User: My target is Peptidase M20 from Flavobacteriales, possibly just one domain of it, and my binder is a nanobody.

Target: MEIPDKLKFEYLLSLDNHIETKGIDNRKETMKKIFEITKKIADLGFGEKDIHGITTDEEVYIKYEKWRKANNV

Starting nanobody: QVQLQESGGGLVQAGGSLRLSCKASGIPNVGMMMTWYRQAPGKERELVALILTRILSSTVDSVKGRFTISRDNVQNTVYLEMNNLKPEDTAVYYCNAFDKEDDEFYWGQGTQVTVSS

Predicted starting complex, target first:
Amino acid sequence: MEIPDKLKFEYLLSLDNHIETKGIDNRKETMKKIFEITKKIADLGFGEKDIHGITTDEEVYIKYEKWRKANNV
Amino acid sequence: QVQLQESGGGLVQAGGSLRLSCKASGIPNVGMMMTWYRQAPGKERELVALILTRILSSTVDSVKGRFTISRDNVQNTVYLEMNNLKPEDTAVYYCNAFDKEDDEFYWGQGTQVTVSS
Repeated sequence: MEIPDKLKFEYLLSLDNHIETKGIDNRKETMKKIFEITKKIADLGFGEKDIHGITTDEEVYIKYEKWRKANNV
Repeated sequence: QVQLQESGGGLVQAGGSLRLSCKASGIPNVGMMMTWYRQAPGKERELVALILTRILSSTVDSVKGRFTISRDNVQNTVYLEMNNLKPEDTAVYYCNAFDKEDDEFYWGQGTQVTVSS
């Protein structure tokens, strides 16, 4: 079983948004978004190793970049 | 009160390595996102690496492959292992903690890293 592609992309986007955010105070919301997505993945029964695997999978990044452009995010 | 204490900074030659430590006290360490920032002279403080859990972490592209963030929940300490250091890594490095339960940031005082060519 695998984490749904949409959740993988949302996780990667939450990290990118957090890193790209200007201003420390604005990062409170992006930090909370990372926690939110991590919890959604955990609620589906996946563990931290499964989430870590998202960031090390080159094919996921290729699909993510296409998804990001397609959704204008 | 949450207190963060950085250590491990110093002067090192380009290509060298340093390990920074951030010891937290006064709080439970689980559930906090820990982040390393750095600030070079005349520049804004920039995010370098973040860690949510022992295995969930991320680094910015400019240090990927060279820096590793990790945490020891028993010792309540976060580390930044810096390898293949470059002069452009010269900065004051700050430890930051965010607790989503109280919606607050906590900062250390910073530790200087100077990389000579």

What is the site like?

Reply: It is mostly helical, mixing hydrophobic target residues such as M31, I34 and F35 with charged ones such as R27, K32 and E48. Numbering runs sequentially along each chain, without an antibody scheme. All structures and binding changes here are computed, and none is confirmed by measurement.

User: The binder's R54, in CDR2, has no steady target contact. Does R54A improve complementarity at the interface?

Reply: Predicted binding improves, and this mutant becomes the current lead. Alanine makes no lasting contact either, so the contacts don't explain the gain.

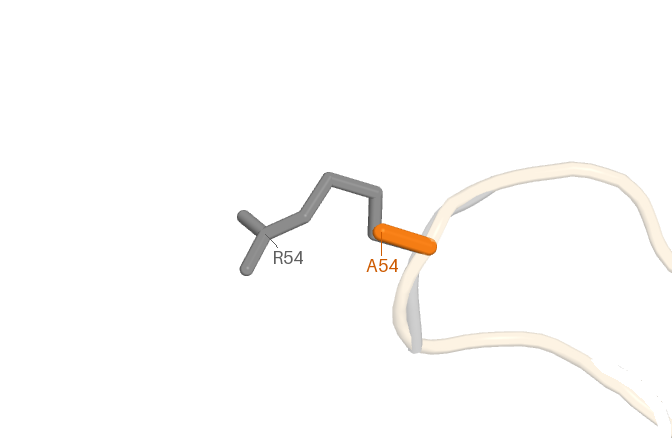
R54A, with the old side chain gray and the new one orange; target residues, blue in close-ups, are too distant to appear. These views use one predicted model apiece and draw its polar contacts as dashes; the description keeps to bonds found in a majority of the models.

User: K100 in CDR3 rests against target F35. What happens to affinity with K100V?

Reply: Predicted affinity holds about steady, so the lead keeps lysine. Valine also meets F35, and binder Y37 picks up target I24. The positive charge seems dispensable here.

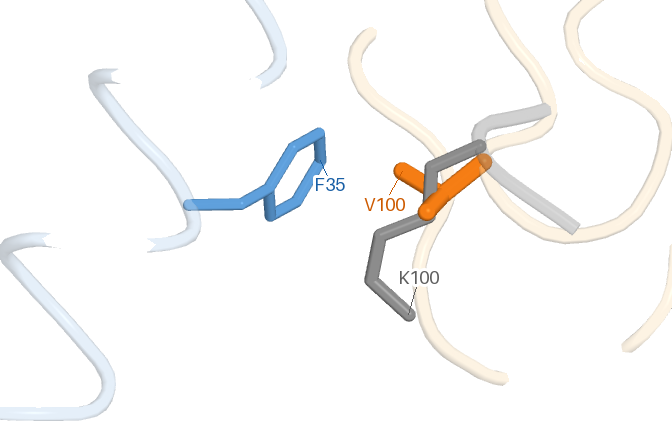
K100V beside target F35.

User: L50 in CDR2 grazes target H18, while F98 in CDR3 packs against target K28, M31 and K32. If L50I and F98Y were made, would binding suffer?

Reply: Yes, predicted binding would suffer badly. I50 still only grazes H18, while Y98 sits on M31 and F35, away from both lysines. That shift may matter, but neither mutation can be blamed alone.

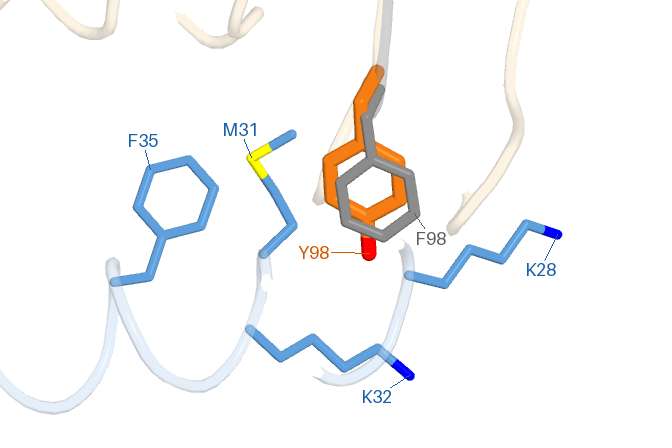
F98Y with target K28, M31, K32 and F35.

User: D103 in CDR3 has a backbone hydrogen bond to target K28 and a salt bridge with K32. Does D103W make this a weaker binder?

Reply: Yes, much weaker in the predictions. Tryptophan lies against K32 but makes neither bond. Binder E104 gains a salt bridge to K28, yet binder M33, F98 and F105 each lose a contact. The bulky ring probably unsettles nearby packing as well as removing a charge pair.

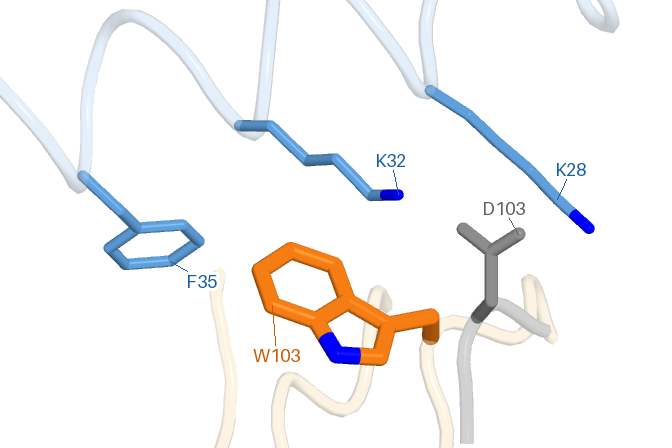
D103W with target K28, K32 and F35.

User: L56 in CDR2 contacts target E48, I51 and H52, and F105 in CDR3 covers target I24, K28 and M31. Sort L56S plus F105E: stronger binder, weaker binder, or no change.

Reply: Weaker binder, as modelled. S56 only skims its neighbours, while E105 forms a salt bridge with target R27, and contacts shift at binder L47, L52 and W107. Lost hydrophobic packing may outweigh the new charge pair.

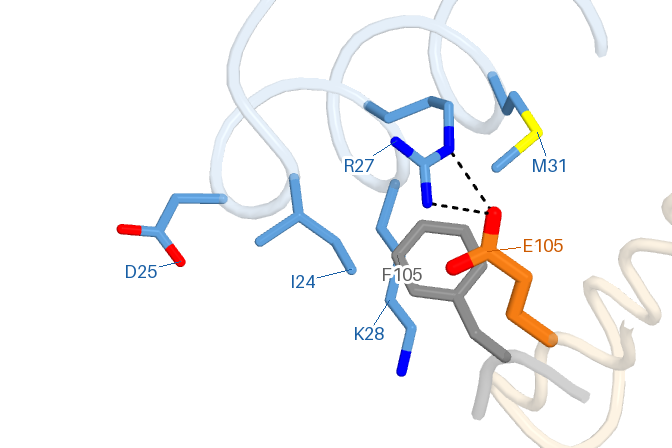
F105E with target I24, R27, K28 and M31.

User: I55 in CDR2 lies against target E48 and K49. Does I55G improve complementarity?

Reply: No, predicted binding worsens sharply, and no reliable bound arrangement emerges. Glycine probably costs both side-chain packing and loop rigidity.

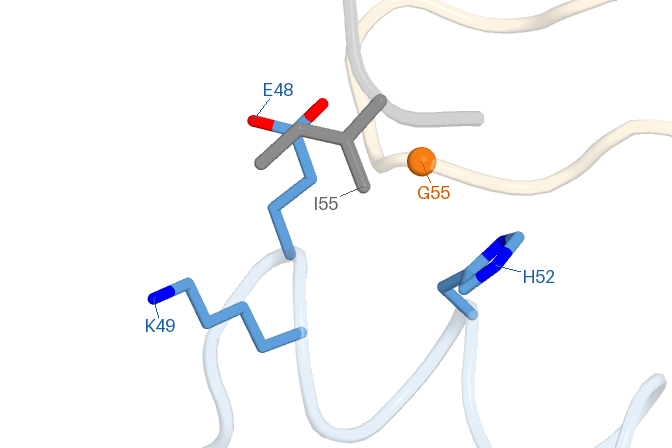
I55G with target E48, K49 and H52.

User: N96 in CDR3 just brushes target M31. What happens to affinity with N96L?

Reply: Computed affinity falls steeply. Leucine makes only glancing contact with target I24 and M31, which leaves so large a loss unexplained.

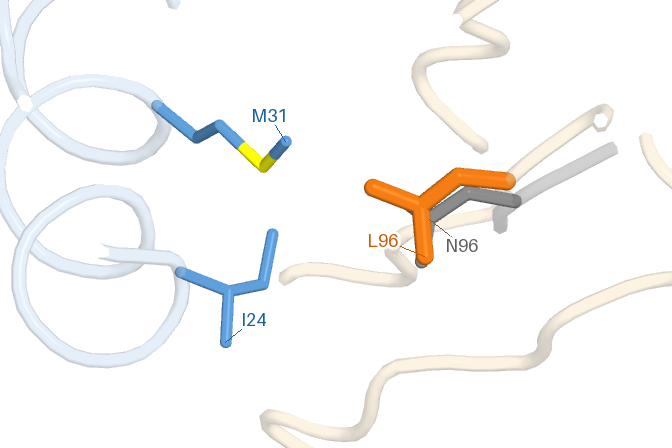
N96L with target I24 and M31.

User: If F105K replaced the binder's ring on target I24, K28 and M31, would binding suffer?

Reply: Yes, it is expected to suffer greatly. The nanobody cannot be placed with confidence, perhaps because lysine brings positive charge near target R27 and K28 while giving up the ring's packing.

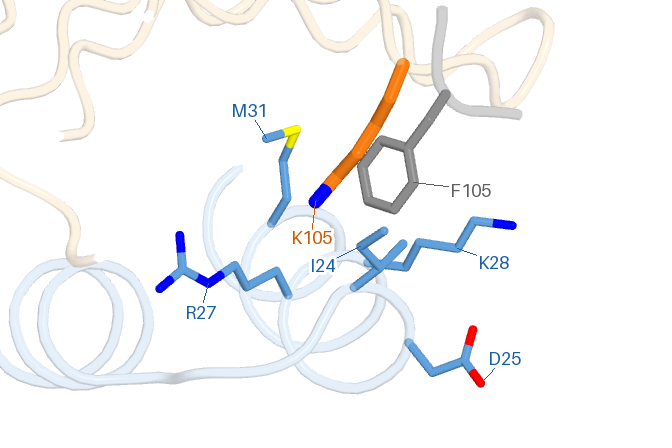
F105K with target I24, R27, K28 and M31.

User: L52 in CDR2 leans on target I34. Could you tell me whether L52T makes a weaker binder?

Reply: Yes, a far weaker one by prediction, with no dependable pose. Shorter, more polar threonine probably covers this hydrophobic patch poorly.

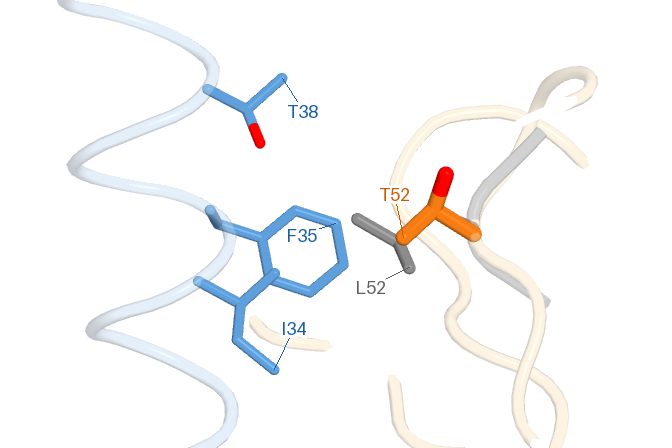
L52T with target I34, F35 and T38.

User: Binder L50 hardly reaches target H18, and F105 sits on target I24, K28 and M31. Is L50G with F105N stronger, weaker or unchanged?

Reply: Much weaker, the predictions say, and the complex is left uncertain. Both mutations remove hydrophobic bulk, and either could be responsible.

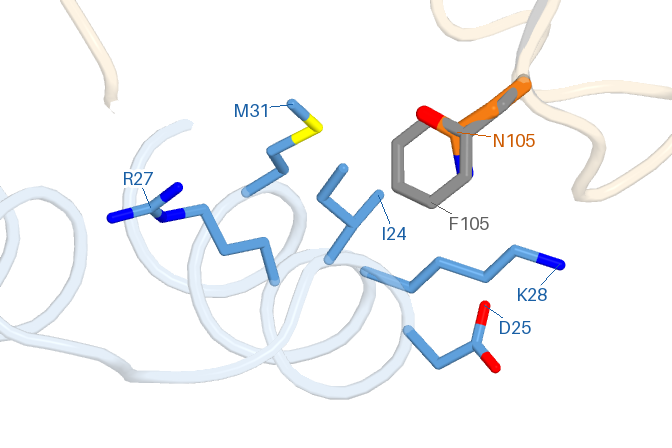
F105N laid onto the earlier design's pose, with target I24, R27, K28 and M31.

User: Does F105H alone improve complementarity with that same I24, K28 and M31 patch?

Reply: No, modelled binding worsens greatly, with no convincing placement. Histidine's smaller, more polar ring apparently cannot stand in for phenylalanine.

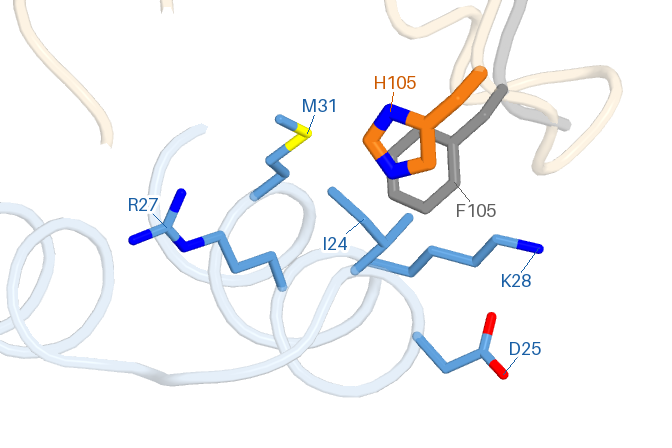
F105H with target I24, R27, K28 and M31.

User: S58 in CDR2 lightly touches target I19. What happens to affinity when S58R is introduced?

Reply: Predicted affinity rises, and the current lead now carries R54A and S58R. Arginine forms a salt bridge with target D16 and packs against I19. Its length likely lets the charged tip reach the acid while the stem covers hydrophobic surface.

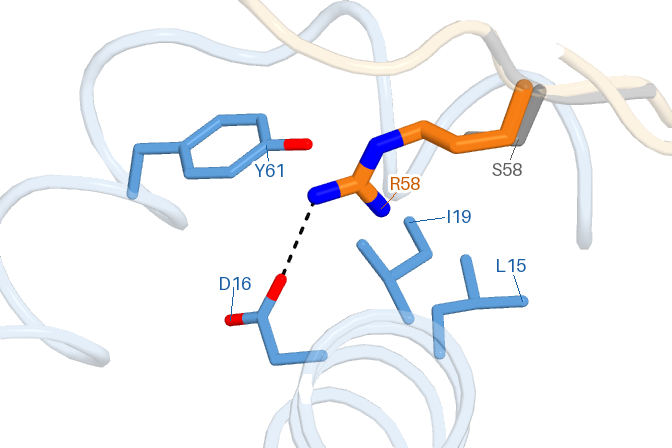
S58R with target L15, D16, I19 and Y61.

User: Binder L56 still contacts target E48, I51 and H52. If L56S were made by itself, would binding suffer?

Reply: Yes, severely, by prediction. Serine keeps only H52. Despite some new packing by binder L50 and I55, binder T53 loses its hydrogen bond to E48, and F98 and F105 each lose a contact. Leucine seems to help seat the wider interface.

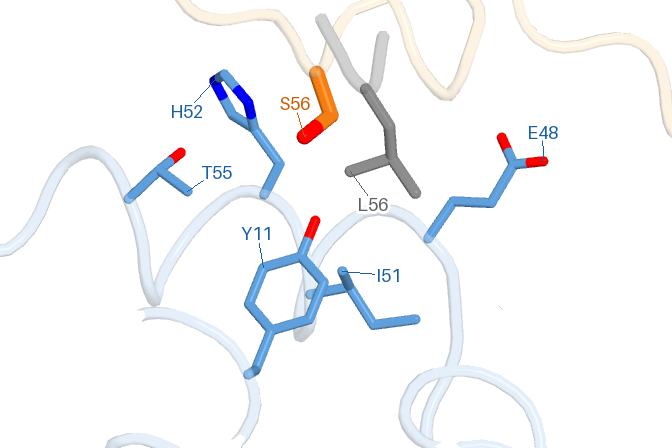
L56S with target Y11, E48, I51 and H52.

User: In the current lead, F98 touches target K28, M31, K32 and F35, and F105 touches target I24, R27, K28 and M31. Does F98Y with F105E make a weaker binder?

Reply: Not weaker; it is predicted to be stronger, and becomes the current lead. Y98 keeps all four contacts, and E105 forms a salt bridge with R27. Binder Y37 gains R27, L47 moves from R27 to target I19, and L52 gains F35, while binder R45 and W107 release I24.

Glutamate may repay the lost ring with a charge pair that lysine, asparagine and histidine cannot make with R27. Still, neither mutation is isolated, and each appears in an earlier losing pair on another lead, so context seems to matter.

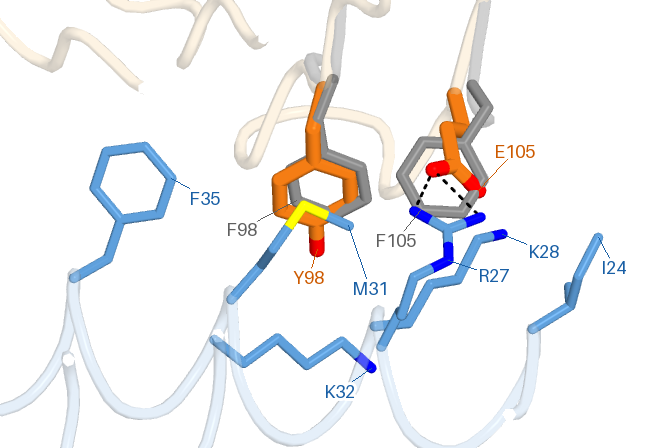
F98Y and F105E with target I24, R27, K28, M31, K32 and F35.

User: Binder K100 rests on target F35. Sort K100Y into stronger, weaker or no change.

Reply: Weaker, as computed. Tyrosine touches target K32 and E36 as well as F35, but binder L56 loses target E48. The larger ring may nudge the nanobody out of its preferred position.

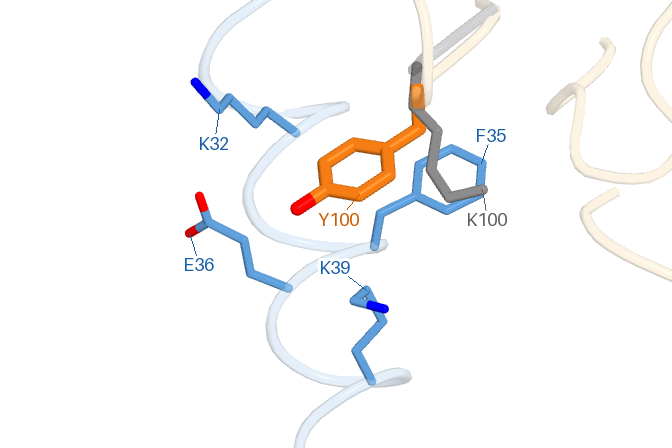
K100Y with target K32, F35, E36 and K39.

User: With binder L56 on target E48, I51 and H52, and K100 on target F35, does L56S plus K100Y improve complementarity?

Reply: No, predicted binding worsens greatly. Y100 meets target K32 and F35, but S56 scarcely reaches its partners. Binder T53 loses its bond to E48, and R58 comes off target L15. This resembles L56S alone, though tyrosine may contribute.

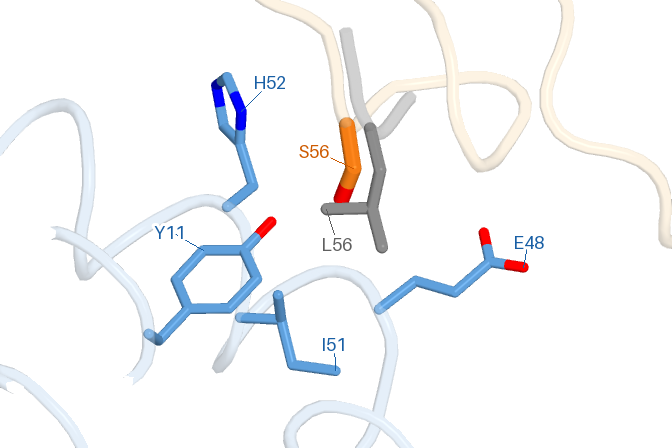
L56S with target Y11, E48, I51 and H52.

User: Which design is best overall?

Reply: The one carrying R54A, S58R, F98Y and F105E. It is predicted to bind far better than the start, with a confidently modelled interface.

Its sequence: QVQLQESGGGLVQAGGSLRLSCKASGIPNVGMMMTWYRQAPGKERELVALILTAILSRTVDSVKGRFTISRDNVQNTVYLEMNNLKPEDTAVYYCNAYDKEDDEEYWGQGTQVTVSS

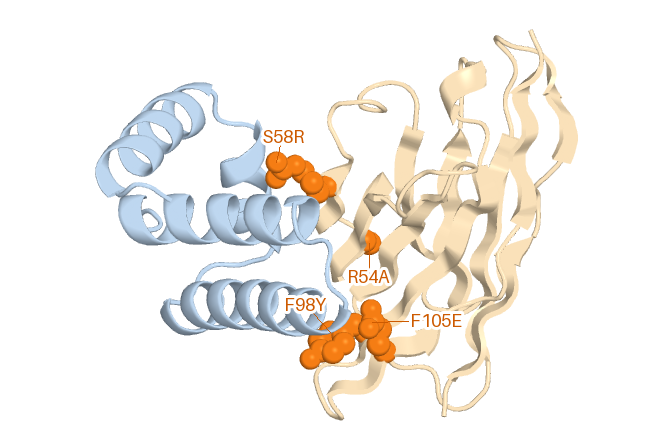
The final complex, with the target pale blue, the binder pale orange and the mutated side chains as orange spheres.

User: What does this target want from a binder?

Reply: The predictions favor a hydrophobic centre, with binder M33, L52 and an aromatic residue at 98 covering target M31, I34 and F35. They also favor bulky aliphatic side chains at binder 55 and 56, against target E48 to H52, with binder T53 hydrogen-bonding to E48. Around these sit complementary charges: binder R58 with target D16, D103 with target K32, and, alongside Y98, E105 with target R27.

They argue against small or polar replacements at binder 52, 55 and 56, leucine at 96, tryptophan at 103, and lysine or histidine at 105. Position 100 accepts lysine or valine, whereas tyrosine fares worse despite touching more of the target.